Designing a helical minibinder against the UPF0250 protein C5O18_04235

This site on C5O18_04235, a UPF0250 protein from Gammaproteobacteria, poses a mixed chemical problem. Its strands present methionine, leucine and tyrosine alongside lysines, while the neighbouring loops offer hydroxyls and backbone amides. A binder has to cover the greasy surface while compensating any polar group that it strips of water.

The target sequence is: MTTKSTDIQNEELWQFPVAAYPLKVMGEARFPLAQIVADIIRRHVPDFDPATIEMQPSSKGTYVSVRATFPVERKEQINGLYADLAAEPAVKMAL

The starting binder, 87 residues long, is: SLYSILKKLVDSFFDLLKKNPSNAKKVLEYLIELKKKDKEIFARVIKLAIKKIFGASGEEDEKFANNFTESLRESDRDIELFVRWLQ

Folding the sequences together gives this model.
Amino acid sequence: MTTKSTDIQNEELWQFPVAAYPLKVMGEARFPLAQIVADIIRRHVPDFDPATIEMQPSSKGTYVSVRATFPVERKEQINGLYADLAAEPAVKMAL
Amino acid sequence: SLYSILKKLVDSFFDLLKKNPSNAKKVLEYLIELKKKDKEIFARVIKLAIKKIFGASGEEDEKFANNFTESLRESDRDIELFVRWLQ
């Protein structure tokens, strides 16, 4: 049995490079989600500037969203990014 | 009711995705075709799926569900990411 995979399966839906890839990540507010996500992004996009991350808490404060924009040149960066995000306990959902 | 039907559909997507990785393509294709056929029903299905992920009730969860639904409405690429995330 294989583990779950977030890898791109339908390459026709993607056109690389993507100059401004818009990542949105959601998690519980109790985690330092912005720092966690920035660290994950920099593994795959070394020049990413974490100061550009935007955070917005949910109305009741239970959740936080993190938005980041960065260039992506290859599908392997997307695949690695989402695999790392999916393995991160603090990340509830990423698009 | 329409709500009950859509909820059962969403539950079946989660079950299919857990049973076999190959079902991801079928779910993806279904969702893309549903969006083409009826964007309103598509949005309701996606909102129910997102609320299932977050265990959600209340205004807070609806706002986040709406934000994600809008992304999926605008991008088939995001639909694939969503389906793969659910596996």

All structures and binding outcomes here are computational predictions, not measurements. Each mutant is made from the running best, initially the starting binder, and compared with it.

We begin with E60G/E80T. Binder E60 hydrogen bonds to target S58 and the backbone of K60, G61 and T62, while binder E80 bonds to target Q9, N10 and W14. The short version is that binding is likely far worse. G60 makes only a backbone hydrogen bond to target S59, and T80 rests against target N10. Two polar networks go at once, so we cannot apportion the loss.

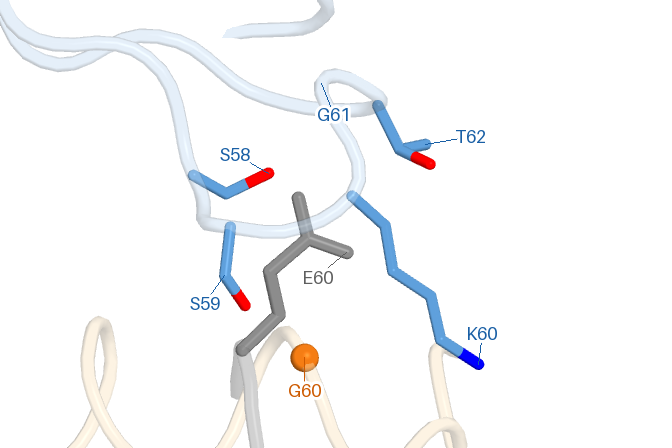
E60G is shown with the old side chain gray, the new residue orange, and target S58, S59, K60, G61 and T62 blue. Here and below, any dashes link polar atoms that lie close in one sampled model; the text counts only contacts that most of the models share.

Next is F68L/E80N/R84N/W85I. Binder F68 covers target K24, M26, M93 and L95, binder E80 and R84 hold the target's N-terminal segment, and binder W85 lies against target L85, A86 and V91 through A94. The predicted outcome for engagement is a large loss. No reliable binding arrangement emerges, leaving no contacts to tell us which edit matters.

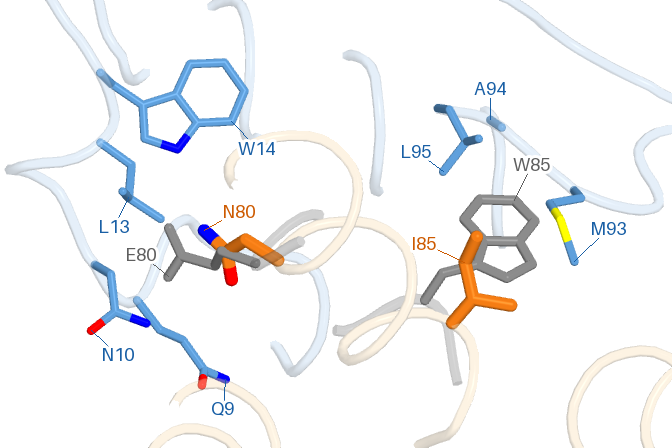
W85I and E80N are shown with target Q9, N10, W14, M93 and A94.

D61F/S71M changes two polar residues on helix 4, where D61 grazes target Y63 and S71 hydrogen bonds to target K24. The computed verdict is that the pair stabilizes binding, and it becomes the running best. F61 now rests on target Y63, and M71 lies against target K24 and L95. The extra nonpolar burial plausibly outweighs the hydrogen bonds given up, though neither edit is tested alone.

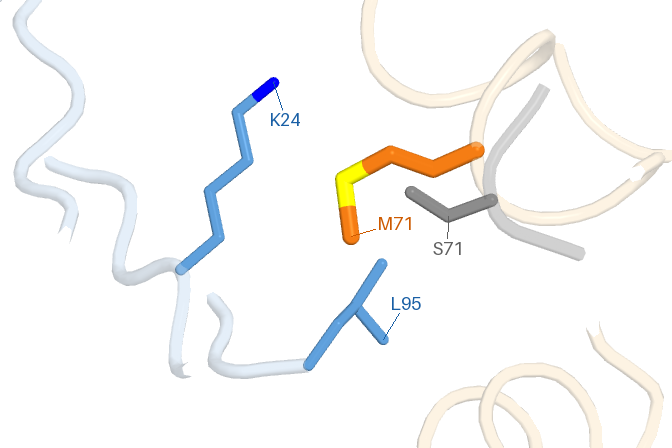
S71M is shown with target K24 and L95.

With F61 and M71 carried forward, we come to W85L/Q87V. Binder W85 covers target A86 and V91 through A94 and bonds to the A94 backbone, whereas Q87 has no lasting contact. This binder is predicted to engage the target far less tightly than the running best does, and it cannot be placed with confidence. Leucine lacks the indole's breadth and its hydrogen bond donor, which may be why.

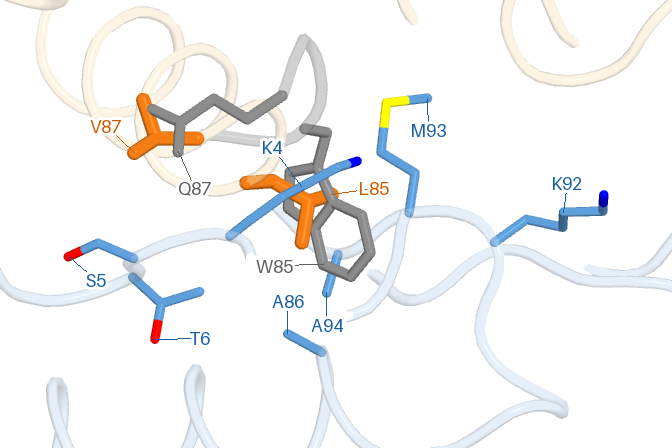
W85L and Q87V are laid onto the earlier pose beside target K4, T6, A86, K92, M93 and A94.

R84K/W85L pairs the same tryptophan replacement with an edit at R84, which touches target T6 and bonds to the backbone of target D7. Judged against the running best, it confers greatly diminished predicted binding. The binder shifts, its K84 finds no stable partner, and its L85 reaches only target L95. Suspicion falls on the shared W85L, although lysine also offers fewer donors than arginine.

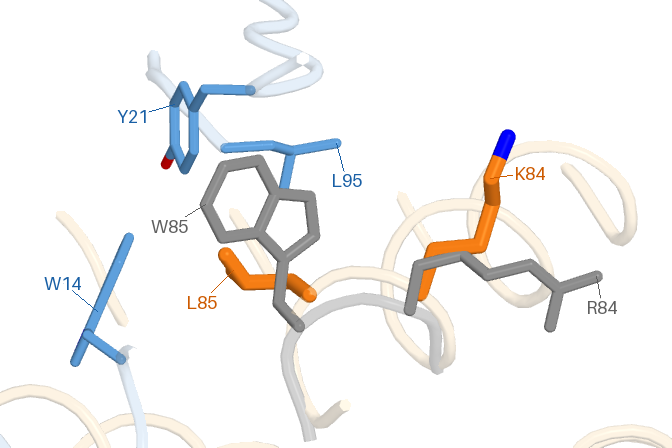
W85L and R84K are shown with target W14, Y21 and L95, with the old binder laid onto the new pose.

In K25L/W85Y, the old lysine only brushes target N10, and the tryptophan sits on the target strand around M93. Affinity will probably stay about where it is, so the running best stands. L25 remains peripheral, while Y85 touches target M93 and keeps the bond to the A94 backbone. An aromatic ring bearing a donor seems to preserve what matters, despite covering less surface.

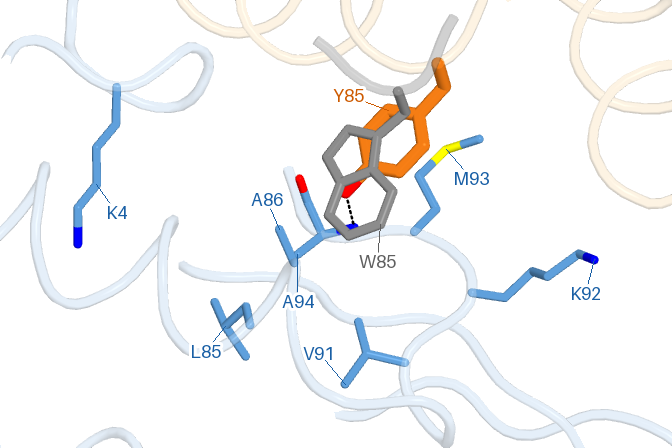
W85Y is shown with target L85, A86, V91, K92, M93 and A94.

R77D/L81H/W85L/Q87V alters the binder's C-terminal end. R77 leans on target W14 and Y21, L81 on target W14, Y82 and L95, and W85 on the strand, while Q87 is free. In short, binding is likely far worse, and there is no dependable model of the complex. Putting a carboxylate and an imidazole against largely nonpolar partners may compound the loss of the indole.

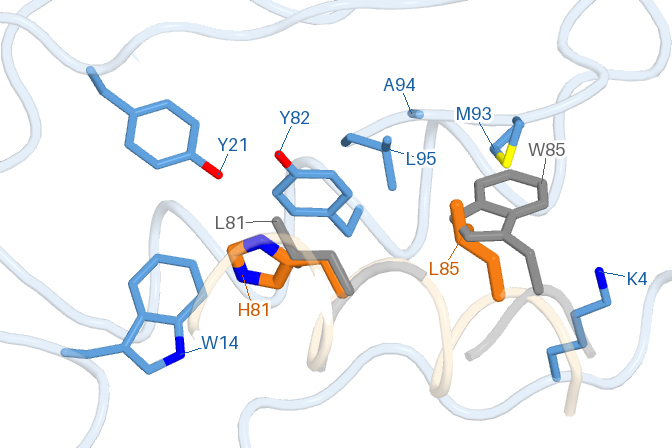
W85L and L81H are laid onto the earlier pose beside target W14, Y21, Y82, M93 and L95.

F61Y/F64Y adds a hydroxyl to two rings, with F61 touching target Y63 and F64 nestled among target M26, S58, Y63, V64 and S65. The modelled outcome is a large loss of engagement. Binder Y64 gains hydrogen bonds to the target backbone at Q56, P57 and S58, but both rings leave target Y63. The new bonds may not repay the desolvation and lost aromatic contact.

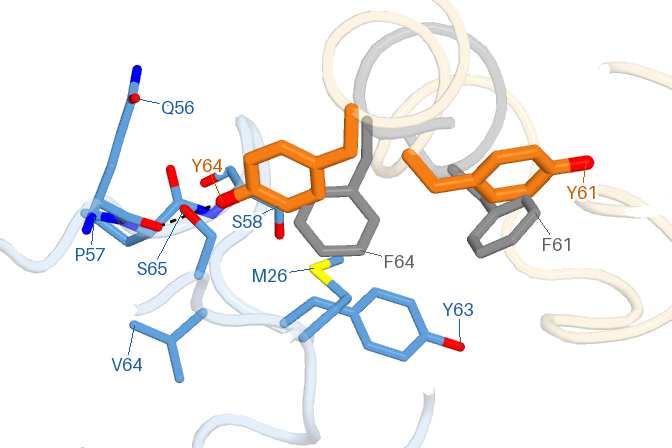
F64Y and F61Y are shown with target M26, Q56, P57, S58, Y63 and S65.

F68Y/W85D replaces the phenylalanine now lying on target K24, M26 and S65, along with the tryptophan over the strand. The predicted verdict is strongly destabilizing for binding, with no trustworthy placement of the binder. Aspartate would bring charge to a mostly nonpolar patch and cannot donate a hydrogen bond, a likely cost that we cannot separate from that of F68Y.

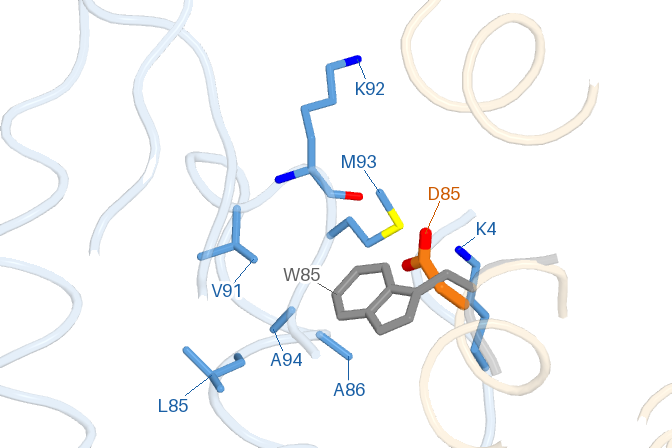
W85D is laid onto the earlier pose beside target L85, A86, V91, K92, M93 and A94.

In F54E/E80I, the original F54 sits among target M26, Y63, K92 and M93, and E80 bonds to target Q9, N10 and W14. The mutant is expected to hold the target far less tightly than the running best does. Its position is uncertain, so contacts give no explanation, but burying a carboxylate between methionines is probably expensive.

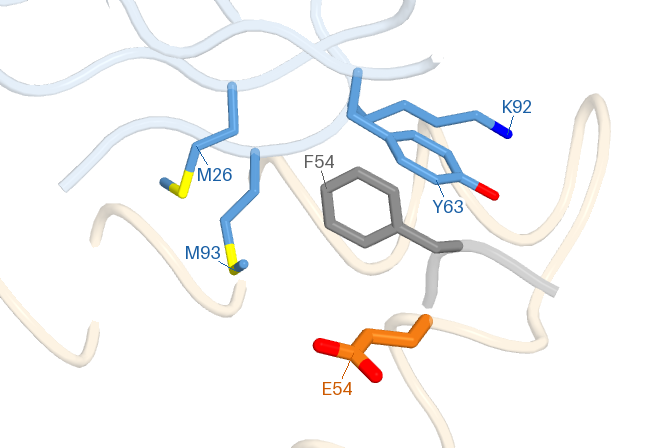
F54E is laid onto the earlier pose beside target M26, Y63, K92 and M93.

E60F/F68R exchanges the glutamate that grips the target's S58 to T62 loop and the ring over target K24 and M26. Against the running best, it confers much weaker computed binding. The binder docks differently, with F60 on target W14, V18 and Y21 and R68 on target Y82 and L95. Presumably the original arrangement suffers both from losing an acceptor at the loop and from gaining a charge near target K24.

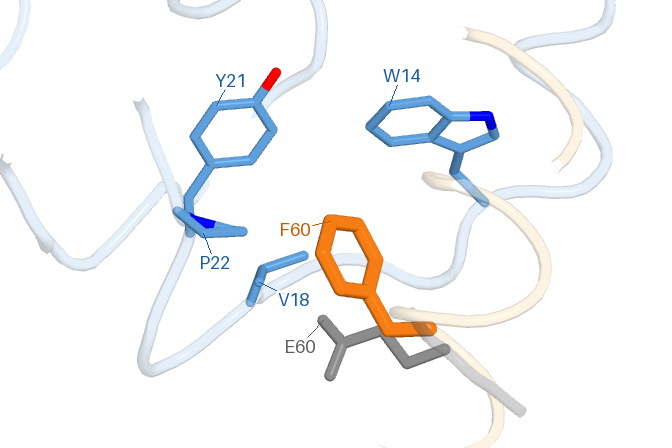
E60F is shown with target W14, V18, Y21 and P22, with the old binder laid onto the new pose.

E33K/W85V combines a helix 2 position that makes no consistent contact with the tryptophan spanning target V91 through A94. Affinity will probably fall sharply. V85 touches only target M93, and K33 remains out of contact. The small valine, with no bond to the strand backbone, is the likelier cause, although the charge reversal could contribute.

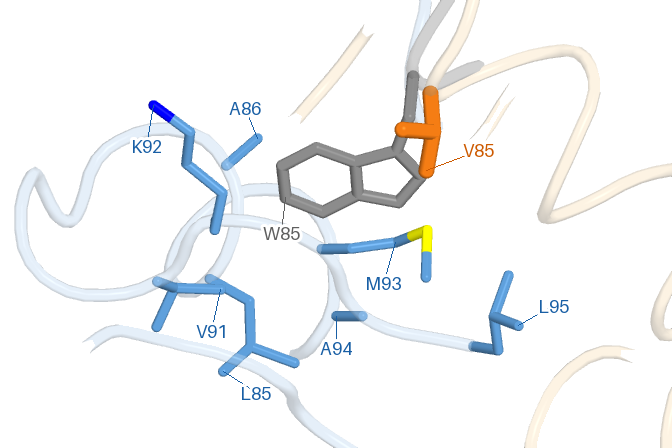
W85V is shown with target L85, A86 and V91 through L95.

F61L/R84E takes the ring from target Y63 and the arginine from target T6 and D7. Put briefly, much worse binding is likely. The binder adopts another orientation, in which L61 has no regular partner and E84 makes a backbone hydrogen bond to target R67. Leucine may cover the tyrosine poorly, and glutamate may be repelled by target D7.

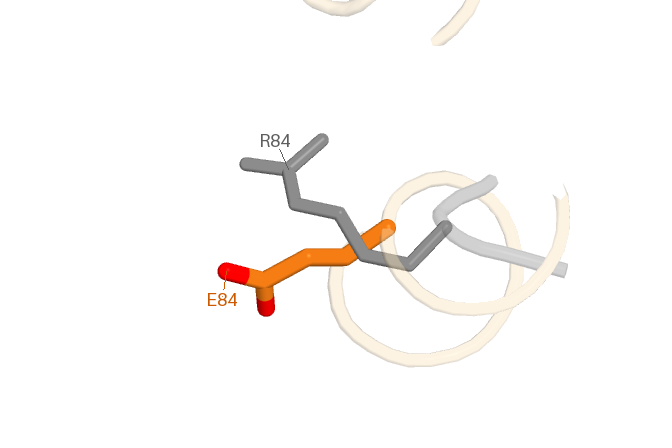
R84E is shown with the old binder laid onto the new pose and no target residue near enough to draw.

In L81Y/Q87D, the leucine fits against target W14, Y82 and L95, while the glutamine has no fixed partner. The predicted result for engagement is a large loss. Y81 keeps those neighbours and bonds to the backbone of target T6, and D87 stays free. However, binder F54 loses target M93 and binder M71 loses target L95, suggesting that the bulkier ring disturbs the fit elsewhere.

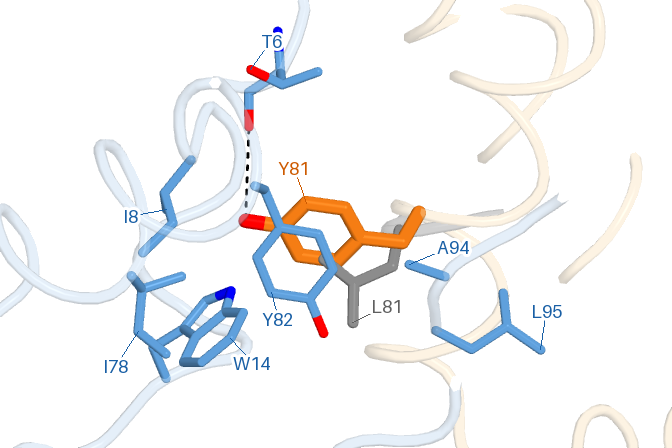
L81Y is shown with target T6, I8, W14, Y82 and L95.

I50V/L81V trims that same leucine and the isoleucine resting on target M93. The computed verdict is stabilizing for binding, and this becomes the running best. Both valines keep their predecessors' partners, while binder F68 regains target M93, binder E80 reaches target I8, and binder R84 trades its bond to target D7 for one to N10. Smaller side chains may let the helices settle, though the contacts do not establish that.

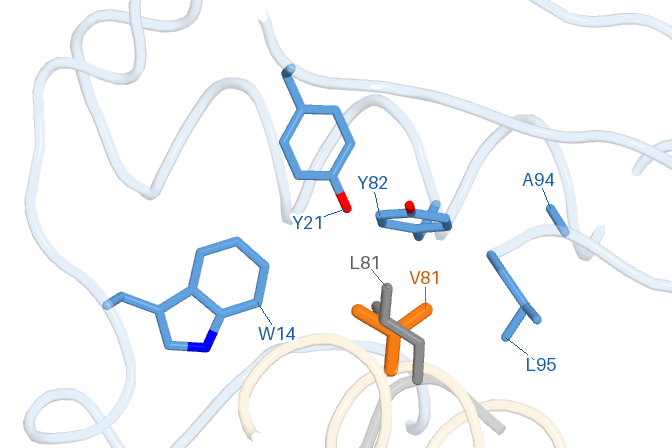
L81V is shown with target W14, Y21, Y82, A94 and L95.

On that background, L28A/F68L/E80K/V81L restores leucine at 81 and changes three other positions. L28 touches target N10 and L13, and F68 covers target K24, M26, M93 and L95. E80 bonds to target Q9, N10 and W14, and V81 meets target W14, Y82 and L95. This binder is predicted to engage the target more tightly than the running best does, and replaces it.

L68 keeps target M26 and M93, K80 lies along target I8 and L13, and L81 meets target L13 and L95. A28 only skims target I8, but binder A24 now contacts it, and binder P21 touches target S5 and forms a backbone hydrogen bond with target D7. The target's N-terminal segment appears to reseat against helix 2, perhaps offsetting the lost E80 bonds. No single edit can take the credit.

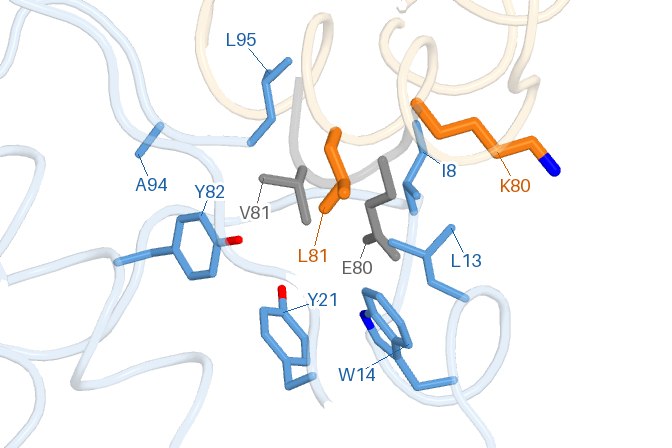
V81L and E80K are shown with target I8, L13, W14, Y82 and L95.

That mutant is the best overall. It differs from the start by L28A/I50V/D61F/F68L/S71M/E80K and is predicted to bind far better than the start does.

Its sequence is: SLYSILKKLVDSFFDLLKKNPSNAKKVAEYLIELKKKDKEIFARVIKLAVKKIFGASGEEFEKFANNLTEMLRESDRDIKLFVRWLQ

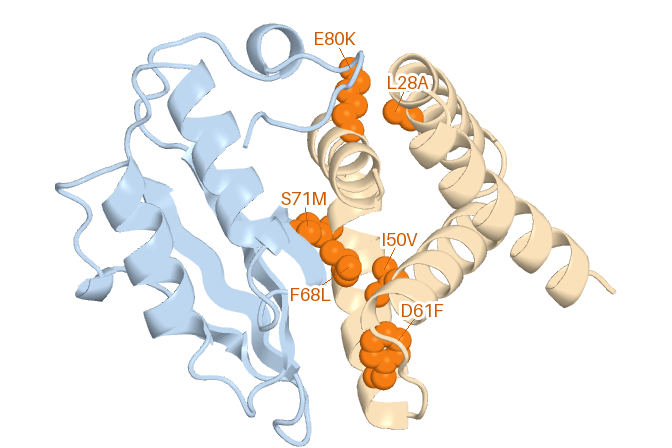
The final complex has the target in pale blue and the binder in pale orange, with side chains that differ from the start as orange spheres.

The predictions favor a broad nonpolar face over the target's strands. Binder F54, F61 and F64 surround target Y63, binder V50, I53, L68 and F82 cover target M93, and binder M71 lies along target K24. Binder position 85 has the strongest evidence and calls for an aromatic donor, tryptophan or apparently tyrosine, that reaches the strand backbone. Position 81 suits a modest aliphatic residue, leucine or valine.

Around that face, the favored design keeps E60 bonded into the target's S58 to T62 loop, D78 paired with target K24, and R84 and helix 2 against the target's N-terminal segment. Position 80 can be glutamate or, with its accompanying edits, lysine. The predictions argue against aliphatic or acidic residues at binder position 85, charge at 54 or 68, tyrosines at 61 and 64, polar rings at 81, and giving up E60 or R84. Since every mutant combines edits, each of these preferences remains an inference.